Substitutions in a nanobody against a phosphocarrier protein

The target was a phosphocarrier protein from Eubacteriales: MVREKVTIISKEGLHARPADTLIRLANQYASKIEIVCGEDKTINAKSILHVLGAGINCGAEVEVVCEGEDEQEASKRIVQAIKEGLDE

The starting nanobody, numbered sequentially along the chain, was: QLQLVESGGGLVQPGGSLRLSCEASGFTFSYSFEGWYRQAPGKQRELVAYINDAGITDYADSVKGRFTISRDNAKNTVYLQMNSLRPEDTAIYYCAKYLLSRGGKDTEYWGKGTPVTVSS

Predicted starting complex, target first:
Amino acid sequence: MVREKVTIISKEGLHARPADTLIRLANQYASKIEIVCGEDKTINAKSILHVLGAGINCGAEVEVVCEGEDEQEASKRIVQAIKEGLDE
Amino acid sequence: QLQLVESGGGLVQPGGSLRLSCEASGFTFSYSFEGWYRQAPGKQRELVAYINDAGITDYADSVKGRFTISRDNAKNTVYLQMNSLRPEDTAIYYCAKYLLSRGGKDTEYWGKGTPVTVSS
Repeated sequence: MVREKVTIISKEGLHARPADTLIRLANQYASKIEIVCGEDKTINAKSILHVLGAGINCGAEVEVVCEGEDEQEASKRIVQAIKEGLDE
Repeated sequence: QLQLVESGGGLVQPGGSLRLSCEASGFTFSYSFEGWYRQAPGKQRELVAYINDAGITDYADSVKGRFTISRDNAKNTVYLQMNSLRPEDTAIYYCAKYLLSRGGKDTEYWGKGTPVTVSS
């Protein structure tokens, strides 16, 4: 299991384009990939409905949690993509 | 003229099936993703099925295992196969297409809707 904190910098948060970018990347990996917001909200990063429903805004600090055979590569790619603004 | 036309709705008994179609015309560009939404009387419109141009699909929990979204690019048509229909699936079903433009303005297109009634 790999956990990394990262700040959402996409101007409109995890909305249509950033959300679509995120789920495309997440679905490339076999690992379970989750976005953790605070103590009680865990979001499946492979599900567009979960990501859009979460209401994650610009400036939110989240934790990217990856668990699986490719967890290290998945974590590096997802965290870097978030830092780059998720194609926004 | 850009148009999305839904069809395939109607009256069906509980447990029955319908196949909704969304045919796009006048489109000369690629889209980023498409979805099927529904709106029951007195409720908010909800996304029930999603597909993007990479073939990734997702579904609302209330329809998983019963609904399947698919696409025929040659016909420029998106389908929603609805099986094991229940009275709570009664709604007007809308298709939507999204063109997500990097650095530009995102654009969404909607059909006028096709009614589905599930009742004995």

Every structure and change in binding described here was computed, not measured.

The first design made the substitution L100H in CDR3. The starting nanobody had no reliable placement on the target, so L100 had no known partners. The variant ranked about the same. It could not be placed either, and the starting sequence was kept.

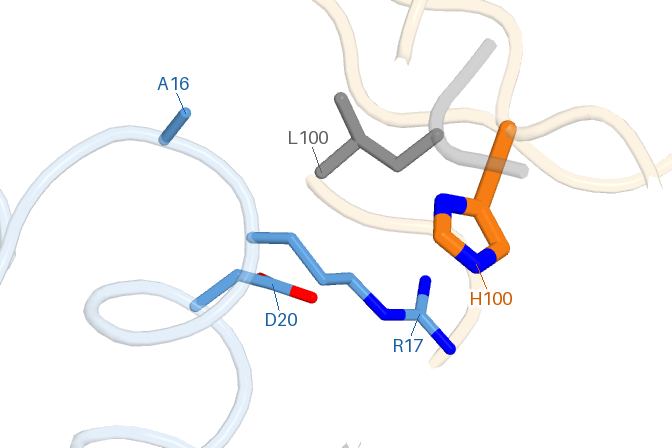
L100H near target A16, R17 and D20, with the old side chain gray, the new one orange and target residues blue. Dashes in these pictures mark polar contacts in a single prediction; the text follows the consensus of the predictions, so the two can differ.

Next came N52F in CDR2, again at a residue without assignable contacts. This ranked lower and was dropped. The binding mode remained unresolved, leaving no contacts to explain why.

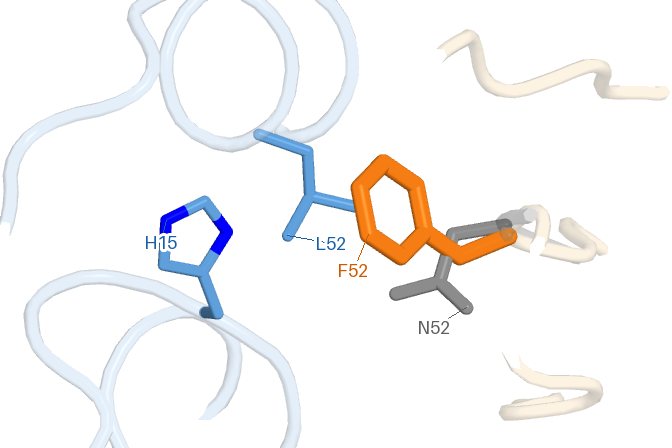
N52F with target H15 and L52, the old binder overlaid on the new pose.

Y31R in CDR1 was then paired with R102H in CDR3, neither old residue having known partners. The pair was predicted to stabilize the complex, and this became the best design so far. A defined pose emerged, in which binder R31 formed salt bridges with target D20 and D87, hydrogen-bonded to T21 and lay against R17. Binder H102 also rested on target R17 and hydrogen-bonded to it. The salt bridges plausibly outweighed repulsion from the target's nearby R17 and R24, though this design alone could not separate the two substitutions.

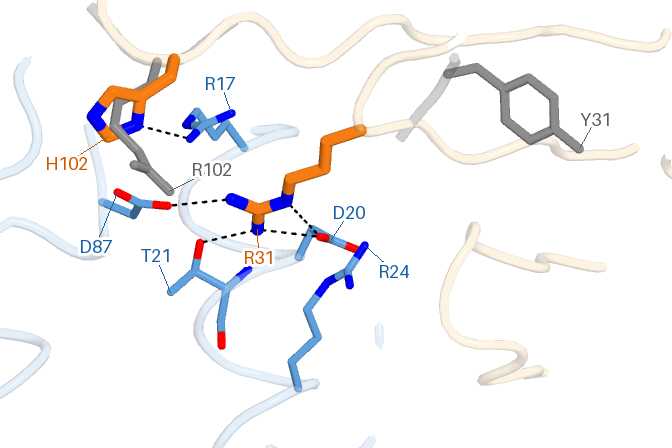
Y31R and R102H, overlaid, with target R17, D20, T21, R24 and D87.

R31L and Y50L replaced that arginine and a CDR2 tyrosine that hydrogen-bonded to target D20 and packed against I23 and I48. Binding was predicted to weaken greatly. No dependable pose remained, perhaps because leucine could replace neither polar contact with target D20.

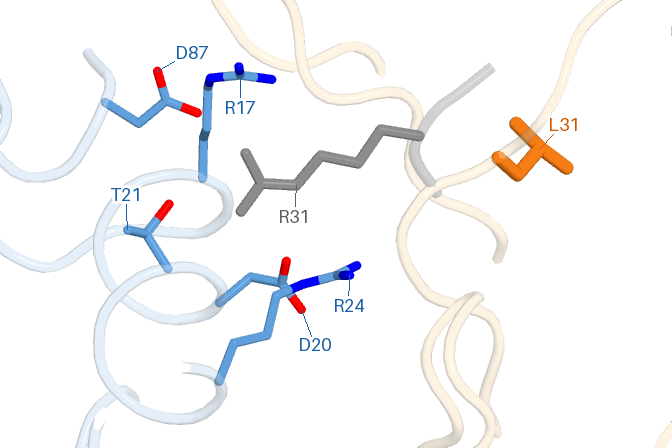
R31L on the earlier pose, with target R17, D20, T21, R24 and D87.

D58T changed a CDR2 aspartate that sat against target S47, I48 and L49, hydrogen-bonding to S47 and to the backbone of the other two. The design ranked far lower. It could no longer be placed with confidence. A carboxylate is a good acceptor for exposed backbone NH groups, and the shorter, neutral threonine probably could not do that job.

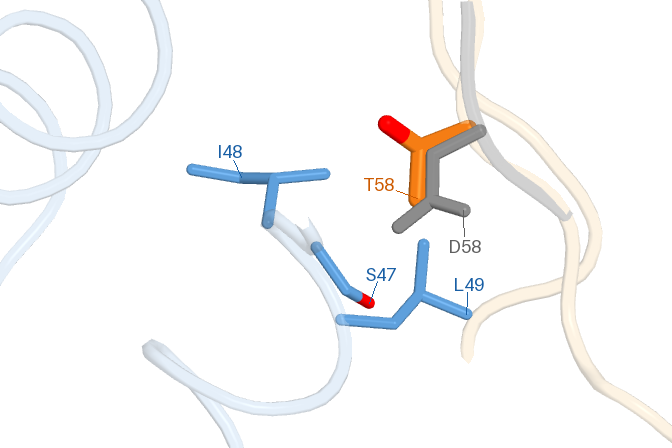
D58T on the earlier pose, with target S47, I48 and L49.

Also in CDR2, A54R and I56L were tried together. Binder A54 only grazed target R24, while I56 lay against target I23 and R24. The combination was predicted to destabilize the complex severely, and the pose became uncertain. An arginine near target R24 may have been repelled, or leucine's different branching may have fitted poorly.

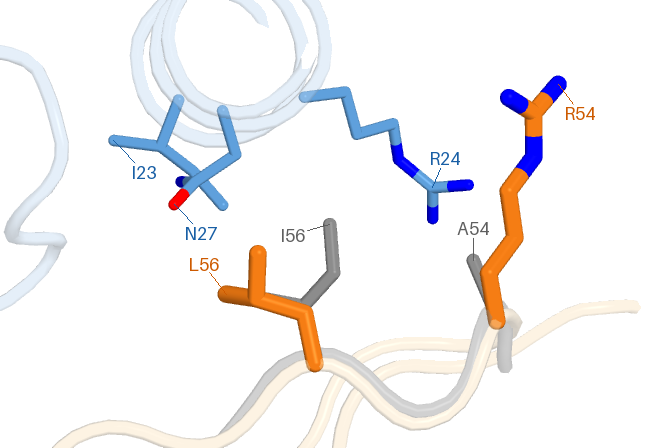
I56L and A54R on the earlier pose, with target I23, R24 and N27.

R31E with N52Y altered the binder arginine that paired with target D20 and D87, along with an asparagine hydrogen-bonded to D20. This ranked far below the best design so far and gave no trustworthy pose. Glutamate would have faced two acidic target residues, and tyrosine may have crowded the interface, so either could have been responsible.

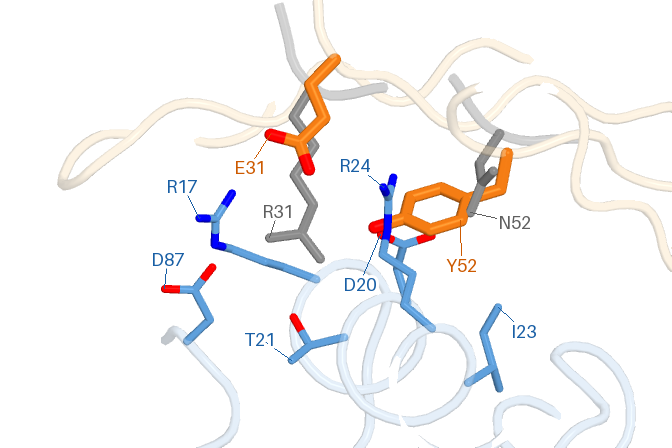
R31E and N52Y on the earlier pose, with target R17, D20, T21, I23, R24 and D87.

D58L put a hydrophobic side chain in place of the aspartate bonded to target S47, I48 and L49. It was predicted to weaken binding. The nanobody adopted a different pose, with L58 against target I23, R24 and N27. Leucine resembles aspartate in shape but its side chain cannot hydrogen-bond, which suggested that shape alone did not hold the original site.

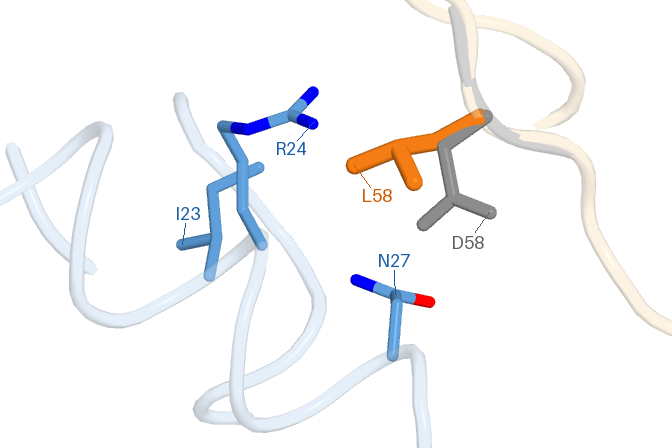
D58L with target I23, R24 and N27, the old binder overlaid on the new pose.

D58Y exchanged the same aspartate, beside target S47 to L49, for an aromatic residue. The ranking fell sharply, and no clear binding mode was found. Tyrosine has a hydroxyl, but its bulky ring likely held that group too far out to mimic the carboxylate.

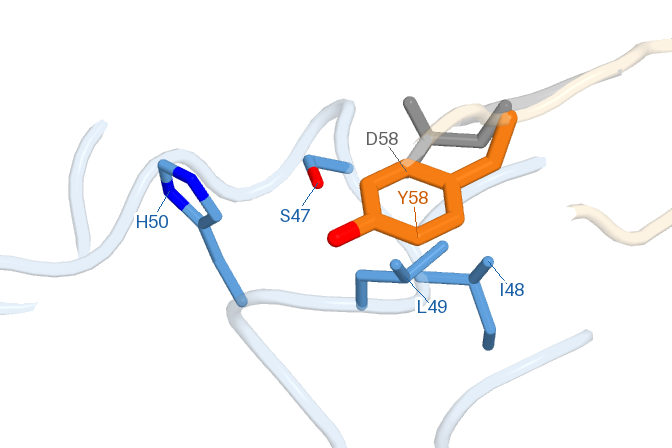
D58Y on the earlier pose, with target S47, I48, L49 and H50.

L100F enlarged a CDR3 leucine that touched target A16, R17 and D20 and made a backbone hydrogen bond to R17. It was predicted to strengthen binding and was carried forward with Y31R and R102H. F100 covered the same residues, although the hydrogen bond was no longer seen, and binder N52 gained contact with target R24. The flat ring may have covered the alanine and the long arginine side chain more fully.

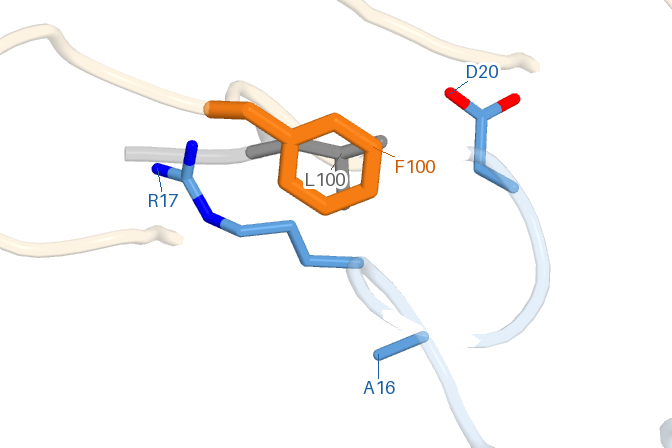
L100F with target A16, R17 and D20.

D58E kept the charge of the residue bonded to target S47, I48 and L49 but lengthened it by one methylene. The design ranked lower. E58 retained the packing and the hydrogen bonds to target S47 and the I48 backbone, but lost the bond to the L49 backbone. The site apparently suited aspartate's reach as well as its charge.

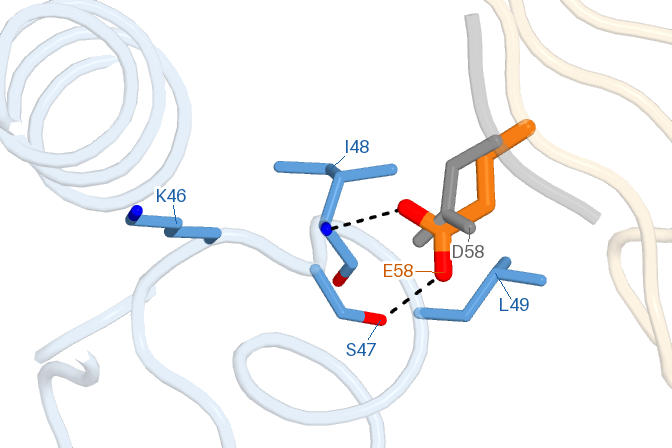
D58E with target K46, S47, I48 and L49.

R31Y restored the starting tyrosine, replacing an arginine that now leaned on target R24 while still bonding to D20, T21 and D87. The reversion was predicted to destabilize the complex. Y31 made no consistent contact with the target. Since binder H102 stayed in place, this indicated that R31 contributed in its own right.

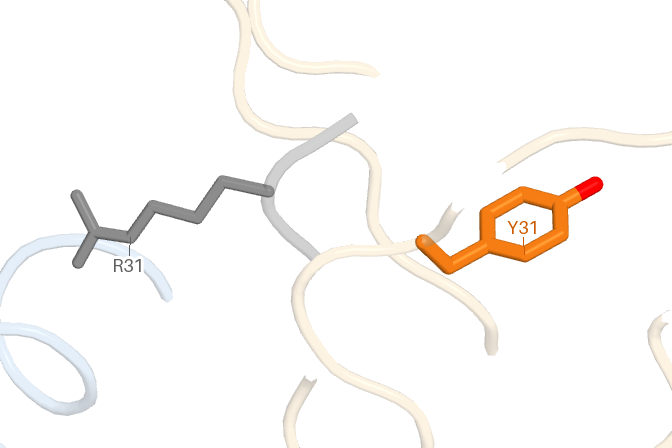
R31Y, overlaid, with no target residue close enough to be drawn.

R31N offered a small, neutral amide in place of the arginine reaching target D20, T21 and D87. It ranked below the best design so far. N31 found no lasting partner, so polarity without length or positive charge seemed insufficient.

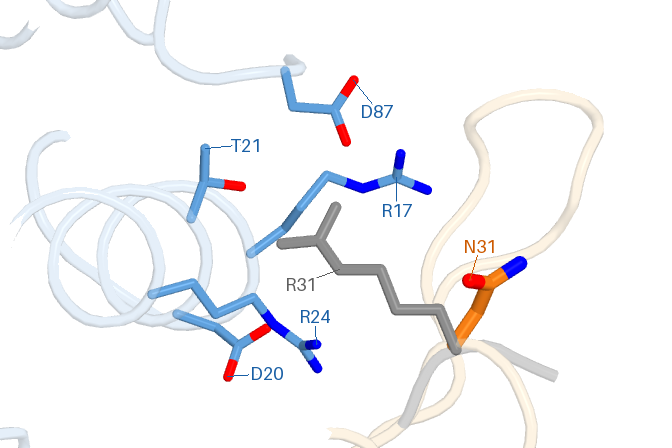
R31N with target R17, D20, T21, R24 and D87.

F33W expanded a CDR1 aromatic residue lying against target A16 and D20. This ranked higher and became the best design so far. W33 touched the same residues, so the contacts did not explain the gain, although the larger indole may have filled the space more snugly.

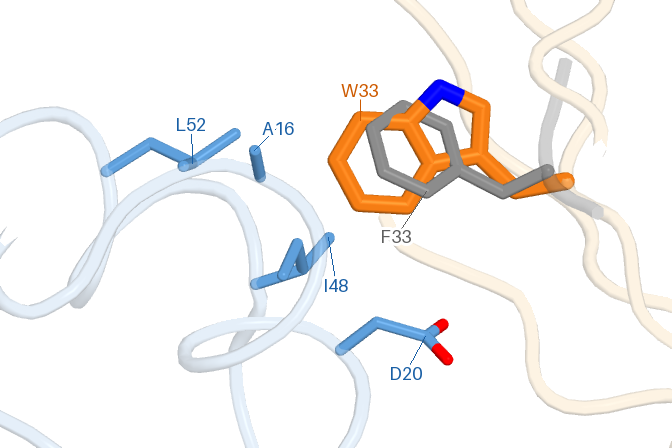
F33W with target A16, D20, I48 and L52.

N52Y was then combined with Y59L in CDR2. Binder N52 rested on target R24, and Y59 only brushed target L49. Binding was predicted to weaken substantially, with no reliable pose. Every design with an aromatic residue at binder position 52 had ranked lower, hinting at limited room, but Y59L could also have contributed.

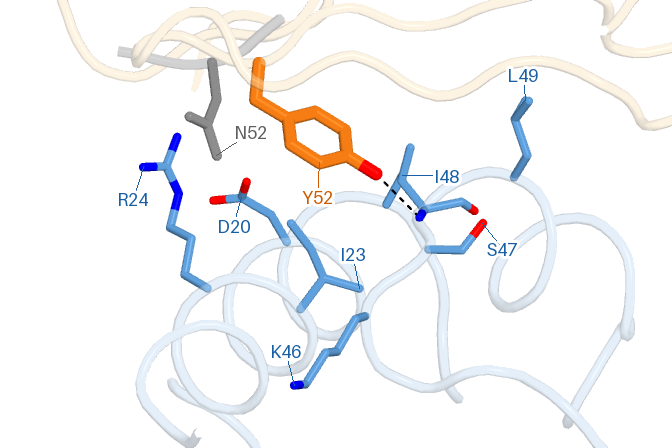
N52Y with target D20, I23, R24, K46, S47, I48 and L49.

I56E introduced a charge where the binder's isoleucine lay against target I23, R24 and N27. The design ranked much lower and lost its defined pose. Any attraction to target R24 probably failed to repay the lost hydrophobic packing and the cost of burying a carboxylate beside I23.

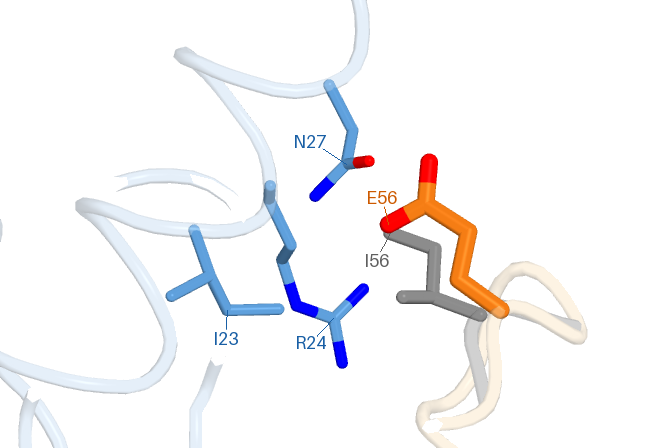
I56E on the earlier pose, with target I23, R24 and N27.

The best design overall carried Y31R, F33W, L100F and R102H. It ranked far higher than the start, with moderate confidence in its predicted interface.

Its sequence was: QLQLVESGGGLVQPGGSLRLSCEASGFTFSRSWEGWYRQAPGKQRELVAYINDAGITDYADSVKGRFTISRDNAKNTVYLQMNSLRPEDTAIYYCAKYLFSHGGKDTEYWGKGTPVTVSS

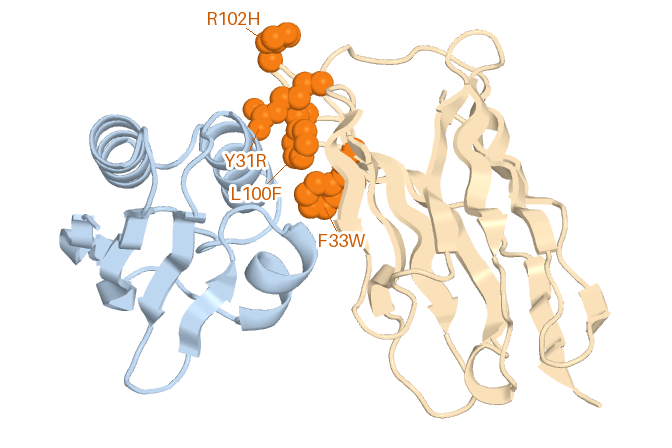
The final complex, with the target pale blue, the binder pale orange and side chains that differ from the start as orange spheres.

Against this target, the predictions favored two well-placed charges on the binder: arginine at 31, long enough to reach target D20 and D87, and aspartate at 58, sized to hydrogen-bond with target S47 and the backbone of I48 and L49. They also favored large aromatics, W33 and F100, over target A16 and D20, and the hydrophobic I56 against target I23. Binder Y50 combined packing on target I23 and I48 with a hydrogen bond to D20, though it was never changed alone. Binder D53 and D106 formed salt bridges with target R24 and R17 respectively but went untested, and the separate value of H102 stayed unknown.

The predictions argued against a neutral or acidic residue at binder position 31, replacing D58 even with glutamate, putting an acid at 56 and, less certainly, placing an aromatic ring at 52.